Fitting a nanobody to a cold-shock domain

How can one protein cover a greasy patch while also satisfying the charges and exposed backbone around it? That is the problem posed by this site on a cold-shock DNA-binding domain protein from the Bacteroidota/Chlorobiota group. Our binder is a nanobody of 112 residues. Nothing here is measured: structures and binding effects alike are computed.

The target sequence: MAARRGVVKWFDAKKGYGFIIHPEGGADIFVHYSQIISERRFKTLRTGQIVEFELHEGPKGLHARNVVPLDEVQRKAASGERTPRQQQSHSLSRS

The starting nanobody: EVQLVESGGGLVQAGGSLRLSCVASGITLSDSLLAWYRQPPGNERDWVATINSGETLYADSVKGRFTVSRDNAKNTLYLQMNSLEPEDTATYYCWDSKSDIWGQGTLVTVSS

A model of the two together, with the target as the first chain:
């Protein structure tokens, strides 16, 4: 299943869940902390954070699996670095 | 081949307005989730605004002052910035979700 890129709408770190803005419009996409793949010890997301994820539909609606925050690539891009390696490595920060 | 180019930045007095543009080439923006980010001098990049198929979302710090929009005929994303304050000083970047491509940025300096 192909990964999608989206932006976190909100995430409640106390309850361990939140939503991603659907990249093509429509219903918001549920994300649970257990699906976050991050180098950080405490799994959380921030409003406006760019993530890569698998979109799934279940009985309760749309949900995300294998959610990868792209913070490291995003930070380097904001510093003005536009190398092909930077663009291609952002989704692999955990490997 | 695929590029995003921001423009419209500059020096403006507090309380003023600027309109930033992000022109895409090599891709079509009409179906993409698009976003603006900014990086203040010496600080990390912050999210500003997101737009998809007509839904918009804004950071609390800019809500009511900034408006994101797009012109599909011109393949261009816009950020209208009103009531600018010195804290809005930053390099502004556009981002396209489909290509995962960033522009090079455009500098906005707000003087008091």
């Amino acid at each position: 299943m192909a990964a999608r890129r989206g932006v976190v709408k909100w995430f409640d770190a106390k309850k361990g869940y939140g939503f991603i803005i659907h990249p093509e419009g429509g219903a918001d996409i549920f994300v649970h902390y257990s699906q976050i793949i991050s180098e950080r010890r405490f799994k959380t997301l921030r409003t406006g954070q760019i993530v890569e994820f698998e979109l799934h539909e279940g009985p309760k609606g749309l949900h995300a699996r294998n959610v990868v925050p792209l913070d490291e690539v995003q930070r380097k891009a904001a510093s003005g670095e536009r190398t092909p390696r930077q663009q291609q490595s952002h989704s692999l920060s955990r490997s | 081949e695929v590029q995003l180019v921001e423009s419209g930045g500059g020096l403006v007095q507090a309380g003023g307005s600027l309109r930033l543009s992000c022109v895409a080439s090599g891709i079509t923006l009409s179906d993409s989730l698009l976003a603006w980010y900014r990086q203040p001098p010496g600080n990390e990049r912050d999210w500003v605004a997101t737009i998809n198929s007509g839904e918009t979302l804004y950071a609390d710090s800019v809500k009511g002052r900034f408006t994101v929009s797009r012109d599909n005929a011109k393949n261009t994303l816009y950020l209208q910035m009103n009531s600018l304050e010195p804290e809005d000083t930053a390099t502004y970047y556009c981002w396209d979700s489909k290509s995962d491509i960033w522009g090079q940025g455009t500098l906005v300096t707000v003087s008091s």

Numbering runs sequentially along each chain, not by an antibody scheme. The target offers hydrophobic V7, I21 and I50, positively charged R5 and K9, and a loop that includes H22, P23 and the acidic E24 and D28. The nanobody meets them with its three variable loops (CDR1, CDR2 and CDR3) and part of its framework. Each round makes replacements in the parent sequence, the best nanobody so far, and is judged against it.

Problem. We begin in CDR2. What does L57D do?

Solution. Predicted binding is weaker. Leucine packs against the target's K9 and I21, whereas aspartate hardly reaches them. An acid near lysine may look attractive, but a short, charged side chain is probably a poor cover for isoleucine. The pose shifts, and binder S53 loses its hydrogen bond to the backbone of target E24.

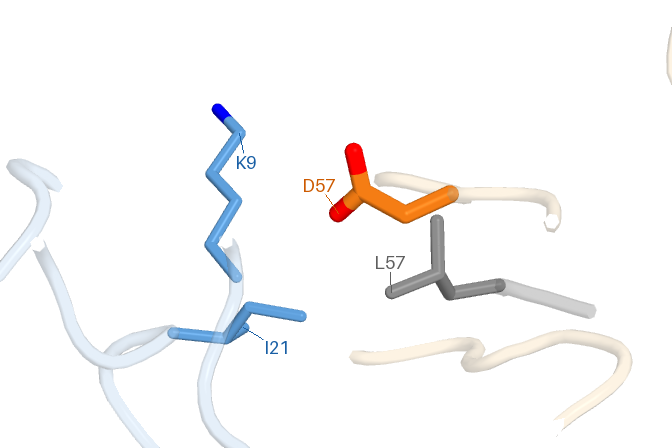
L57D near target K9 and I21, with the old side chain gray, the new one orange and target residues blue. In every panel, a dashed line is a polar contact in that particular model; only those that persist from model to model count as bonds in the text.

Problem. What happens with S97V and I101Q together in CDR3?

Solution. The pair brings a large predicted loss. S97 makes a backbone hydrogen bond with target R5, while valine only grazes that region. Binder N52 and S53 also lose their hydrogen bonds to the target loop. Position 101 has no steady contact in either form, which casts suspicion on the valine without isolating it.

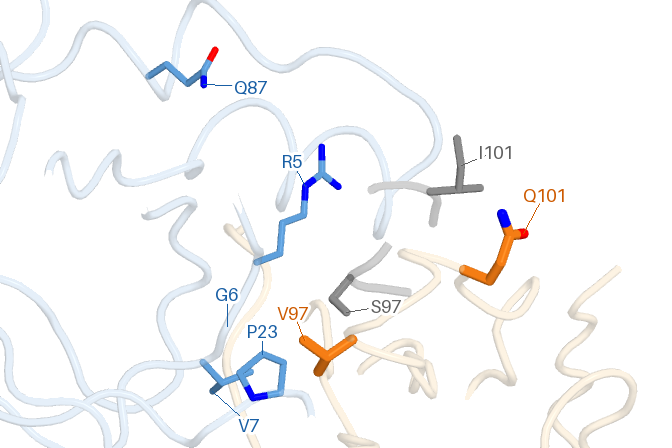
S97V and I101Q with target R5, G6, V7 and P23.

Problem. How does N52H in CDR2 fare alongside I101V in CDR3?

Solution. Predicted binding is much weaker. N52 hydrogen-bonds to the backbone of target H22; histidine instead leans on E24. In the shifted pose, binder T50 leaves target I21 and binder S53 loses its hydrogen bond. The ring may fit badly, though I101V, still without steady contact, could contribute.

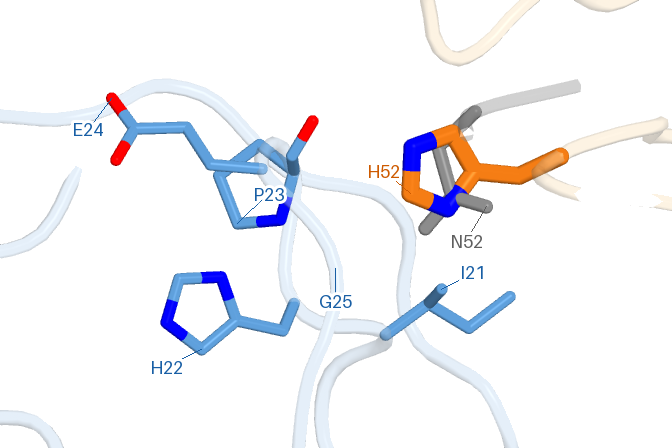
N52H beside the target stretch from I21 to G25.

Problem. Turning to CDR1, what follows from L33N?

Solution. The predicted loss is large. L33 lies against the target's V7, I21 and P23, and with asparagine the complex has no reliable placement. The side chains are similar in size, so the likely trouble is polarity: this greasy surface offers an amide little in return for the water it gives up.

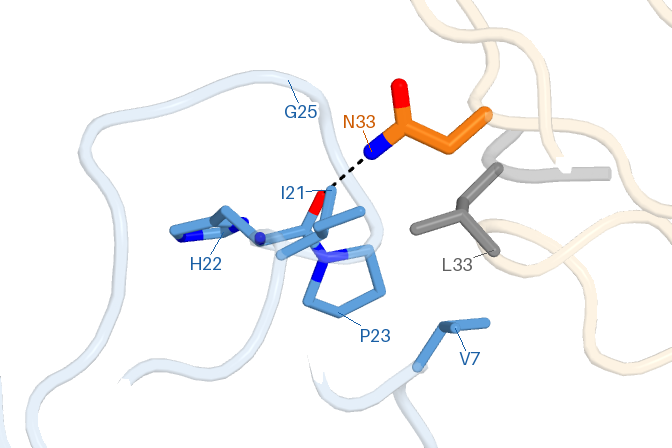
L33N with target V7, I21 and P23.

Problem. What comes of combining W95V and S97D in CDR3?

Solution. Predicted binding falls sharply. In the parent, W95 rests on target R5 and I50, and S97 bonds to R5 through the backbone. The variant cannot be placed with confidence, so we cannot tell whether aspartate finds the arginine, or apportion the blame.

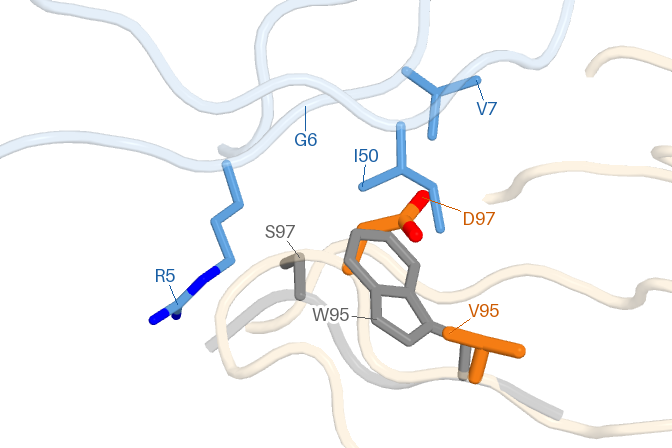
W95V and S97D, laid onto the parent's pose, with target R5, G6, V7 and I50.

Problem. Suppose two acids go, through E55V in CDR2 and D100S in CDR3?

Solution. Predicted binding is about the same. Valine removes the like-charge pairing of binder E55 with target D28 and makes no steady contact itself. Serine still touches target R5 but gives up aspartate's salt bridge, and the shifted pose loses contacts at binder T50 and S53. Relief and cost may cancel, or both may be small. We keep the parent.

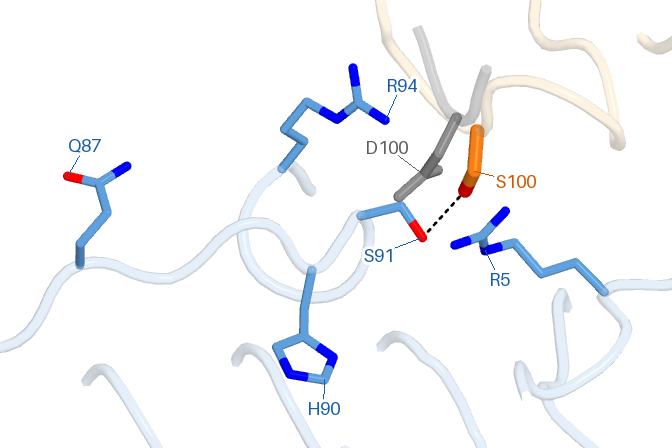
D100S with target R5, Q87, H90, S91 and R94.

Problem. What does W95V do by itself?

Solution. It gives a large predicted loss, with no dependable pose, so it needs no help from S97D to do harm. Valine is hydrophobic but probably too small to replace the broad ring that spans the target's R5 and I50.

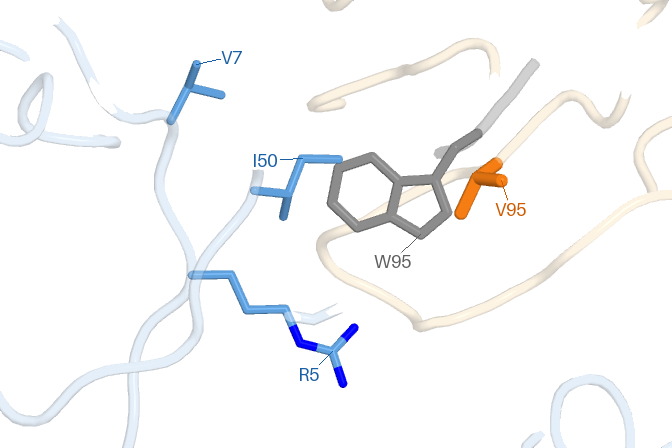
W95V with target R5, V7 and I50.

Problem. And a longer side chain there, W95R?

Solution. Again predicted binding is much weaker, and the arrangement of the complex is uncertain. Arginine would put positive charge beside target R5 and a polar group against I50. Taken with valine, this suggests that the position needs both bulk and a largely nonpolar face.

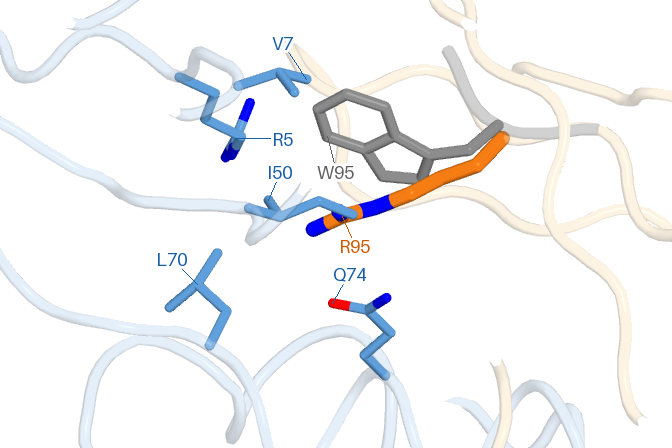
W95R, laid onto the parent's pose, with target R5, V7 and I50.

Problem. Back in CDR2, what is the effect of G54R?

Solution. We get a predicted gain. Glycine makes no steady contact, while arginine reaches the target loop and lies against G25. As the pose adjusts, binder W95 picks up target V7, although binder S53 loses its hydrogen bond. The added reach toward an acidic loop plausibly explains the gain. G54R enters the parent sequence.

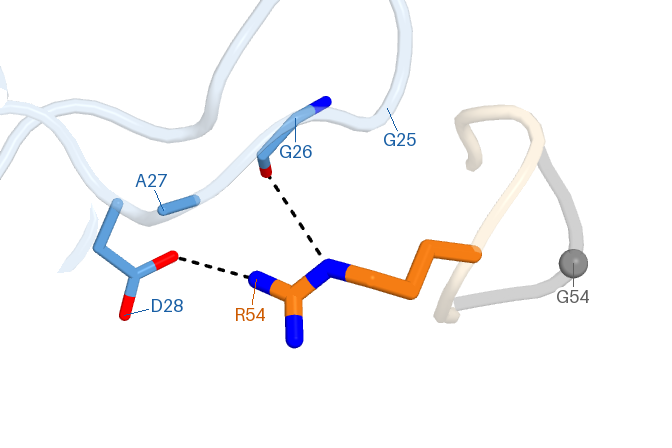
G54R, with the old binder laid onto the new pose, beside target G25, G26, A27 and D28.

Problem. How does the new parent respond to S99A in CDR3?

Solution. Predicted binding is essentially unchanged. Both residues only brush target R5, so the hydroxyl seems dispensable. In the altered pose, binder L33 trades target I21 for G6, and binder D100 forms a salt bridge with target R85, to no net benefit. S99 stays.

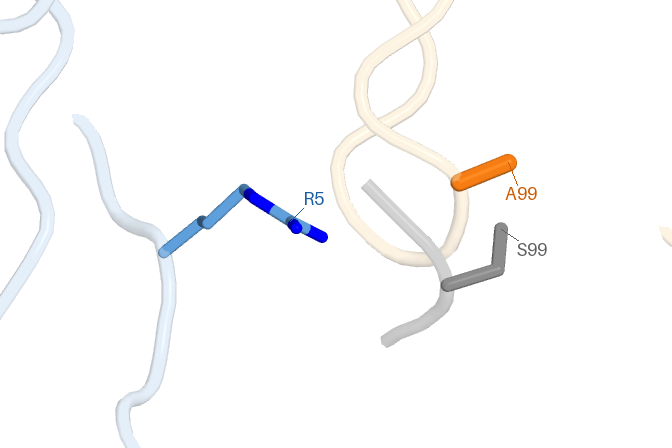
S99A near target R5.

Problem. What if we pair E55D in CDR2 with S97A in CDR3?

Solution. A large predicted loss results. In this parent, E55 forms a salt bridge with target K9; the shorter aspartate loses it yet stays near the like charge of target D28. Alanine loses serine's backbone hydrogen bond and packing with target R5, and the pose moves. Either replacement could be responsible.

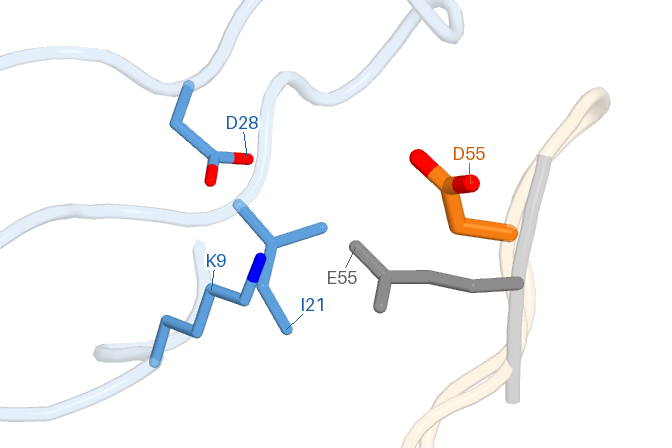
E55D with target K9, I21 and D28.

Problem. What does arginine do at another CDR2 position, as N52R?

Solution. Predicted binding is far weaker. Arginine keeps the hydrogen bond to the backbone of target H22 and adds contact with G25. But the pose shifts, taking binder R54 off G25 and binder W95 off target R5. Keeping the hydrogen bond is evidently not enough; the larger side chain may crowd out its neighbor.

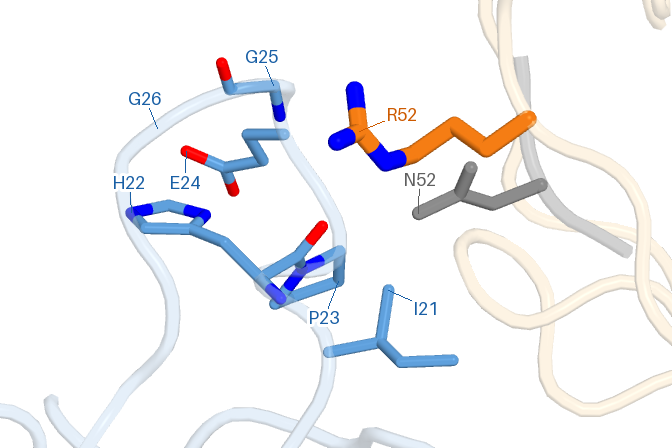
N52R beside the target stretch from I21 to G26.

Problem. What changes with K98Y in CDR3?

Solution. Predicted binding holds level. Lysine and tyrosine both make the backbone hydrogen bond with target R5. A contact made through the main chain can survive a very different side chain, as it appears to here. The parent retains K98.

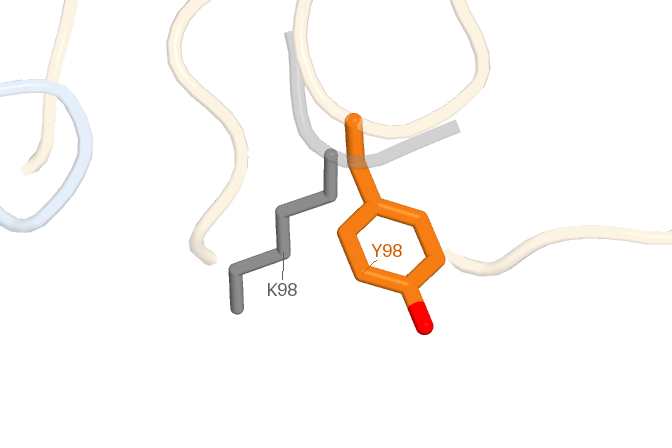
K98Y, with no target residue close enough to be drawn.

Problem. How do N52A in CDR2 and S99L in CDR3 fare together?

Solution. This is a predicted loss. Alanine gives up the hydrogen bond to target H22 and only skims I21, while binder R54 slips off target G25. Leucine, like serine, has marginal contact with target R5. The missing amide is the likelier cause, though the pair does not isolate it.

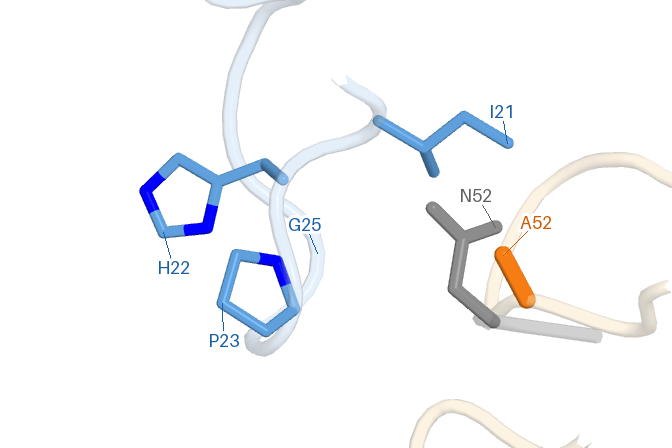
N52A with target I21, H22, P23 and G25.

Problem. What about the single replacement S97I in CDR3?

Solution. Predicted binding drops steeply. Isoleucine packs against target R5 and I50 but lacks the backbone hydrogen bond. The nanobody shifts: its K98 gains a salt bridge with target E24, but its L33 leaves I21 and its framework Y37 loses both G48 and I50. Every replacement tried here accompanies a predicted loss, even alanine, so serine may support the loop's shape through more than smallness.

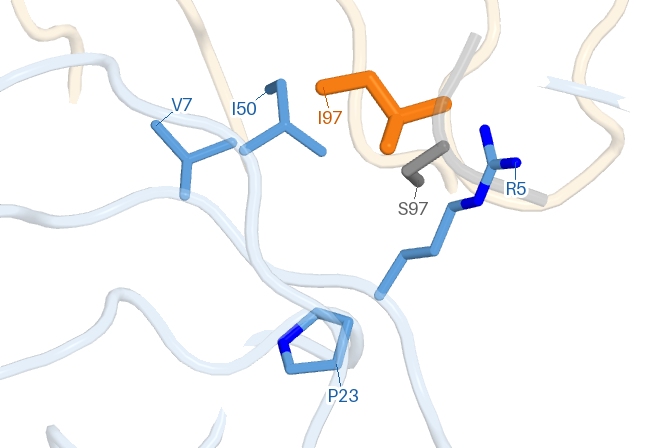
S97I with target R5, V7, P23 and I50.

Problem. Returning to CDR2, what does N52I give?

Solution. It gives a large predicted loss. Isoleucine touches target P23, E24 and G25, but its side chain cannot hydrogen-bond to H22, and binder R54 is again displaced from G25. Across all the variants at 52, the best inference is that asparagine combines a suitable size with a suitable polar group.

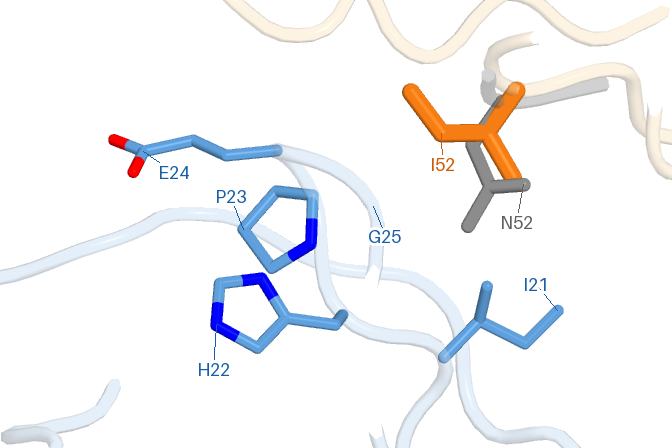
N52I beside the target stretch from I21 to G25.

Problem. What happens when CDR1 receives an aromatic ring, S32F?

Solution. Predicted binding weakens. Serine scarcely meets target P23, whereas phenylalanine packs against E24. No other contact is seen to go, so the contacts leave the result unexplained, although a charged residue is an unpromising partner for a greasy ring.

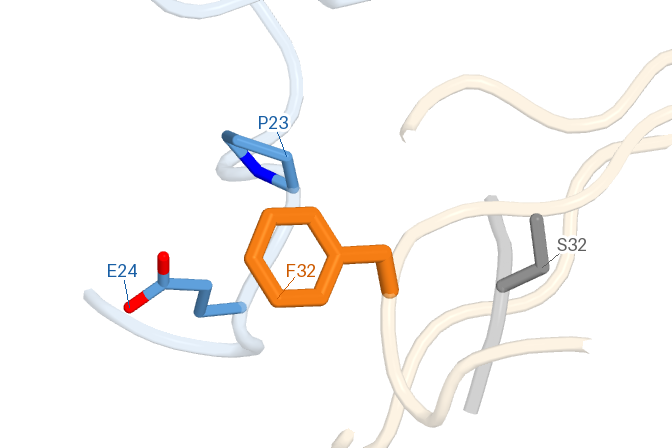
S32F with target P23 and E24.

Problem. How does lysine compare with arginine in CDR2, as R54K?

Solution. The two are about equal in predicted binding. Lysine keeps the contact with target G25 and hydrogen-bonds to the backbone of G26, and binder S53 regains its bond to E24 as the pose shifts. Either long, positive side chain seems to serve. R54 remains.

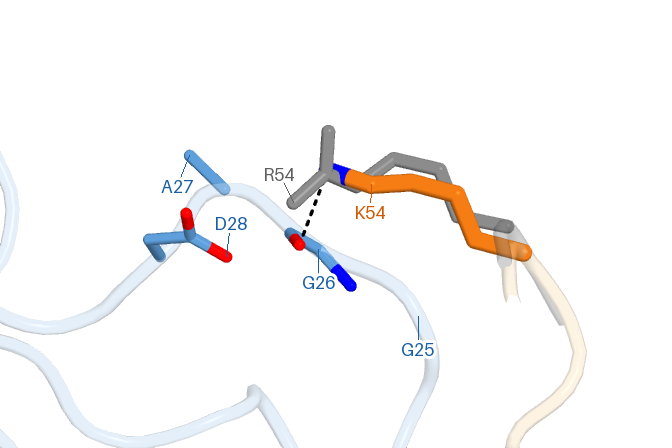
R54K with target G25, G26, A27 and D28.

Problem. What do D31N in CDR1 and L57V in CDR2 do together?

Solution. Predicted binding is stronger. Position 31 only grazes target P23 before and after, while valine preserves the packing on K9 and I21 that aspartate lost. The pose shifts so that binder W47 takes over target V7 from binder W95, and binder S53 again bonds to E24. Removing a negative charge near the acidic loop could help, as could a more compact residue at 57, but neither is tested alone. Both are carried forward.

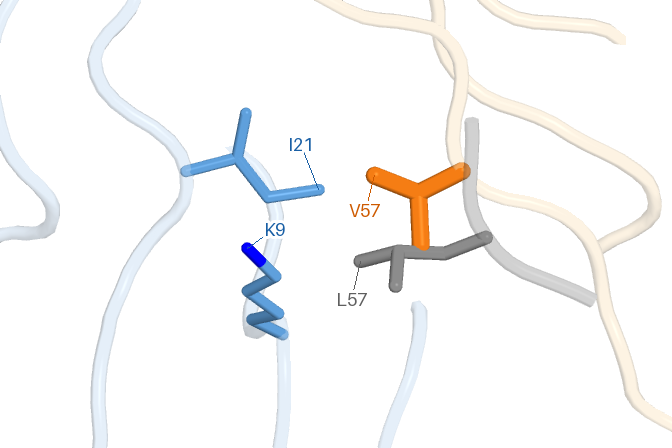
L57V with target K9 and I21.

The best design overall therefore carries D31N, G54R and L57V. Its predicted binding is much stronger than that of the starting nanobody, and its interface is modelled with confidence.

The final sequence: EVQLVESGGGLVQAGGSLRLSCVASGITLSNSLLAWYRQPPGNERDWVATINSRETVYADSVKGRFTVSRDNAKNTLYLQMNSLEPEDTATYYCWDSKSDIWGQGTLVTVSS

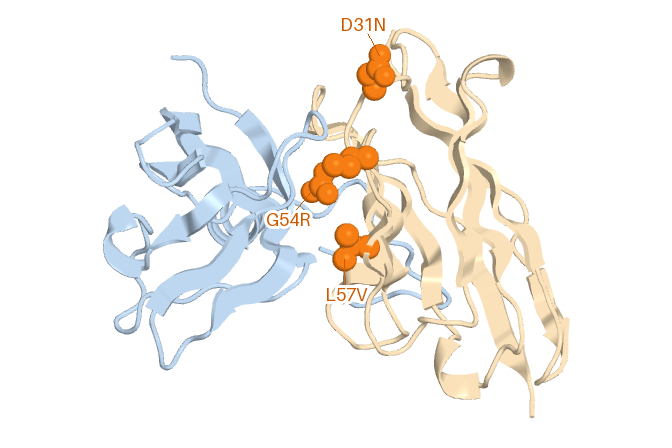
The final complex, with the target pale blue, the binder pale orange and the side chains that differ from the start as orange spheres.

What, then, does this target want? The predictions favor nonpolar cover for its hydrophobic residues: binder L33 on I21 and P23, a compact hydrophobic residue at 57 on I21 and the stalk of K9, and the broad ring of W95 across R5 and I50. Binder Y37, W47, T50 and W102 complete that surface, though none was varied.

Around the rim, the predictions favor well-fitted polar groups. Binder N52 bonds to the backbone of target H22, and S97 holds target R5 through a backbone hydrogen bond. Position 54 suits a long, positive side chain: in the final model, R54 bonds to the backbones of target G25 and G26 and pairs with D28, despite lying near target K9, which binder E55 engages. Binder positions 98 and 99 appear more forgiving.

The replacements to avoid, by these predictions, put a polar group at 33, an acid at 57 or a bulky ring at 32, or remove N52, W95 or S97. A new contact is worth little if the nanobody must abandon its existing fit to make it.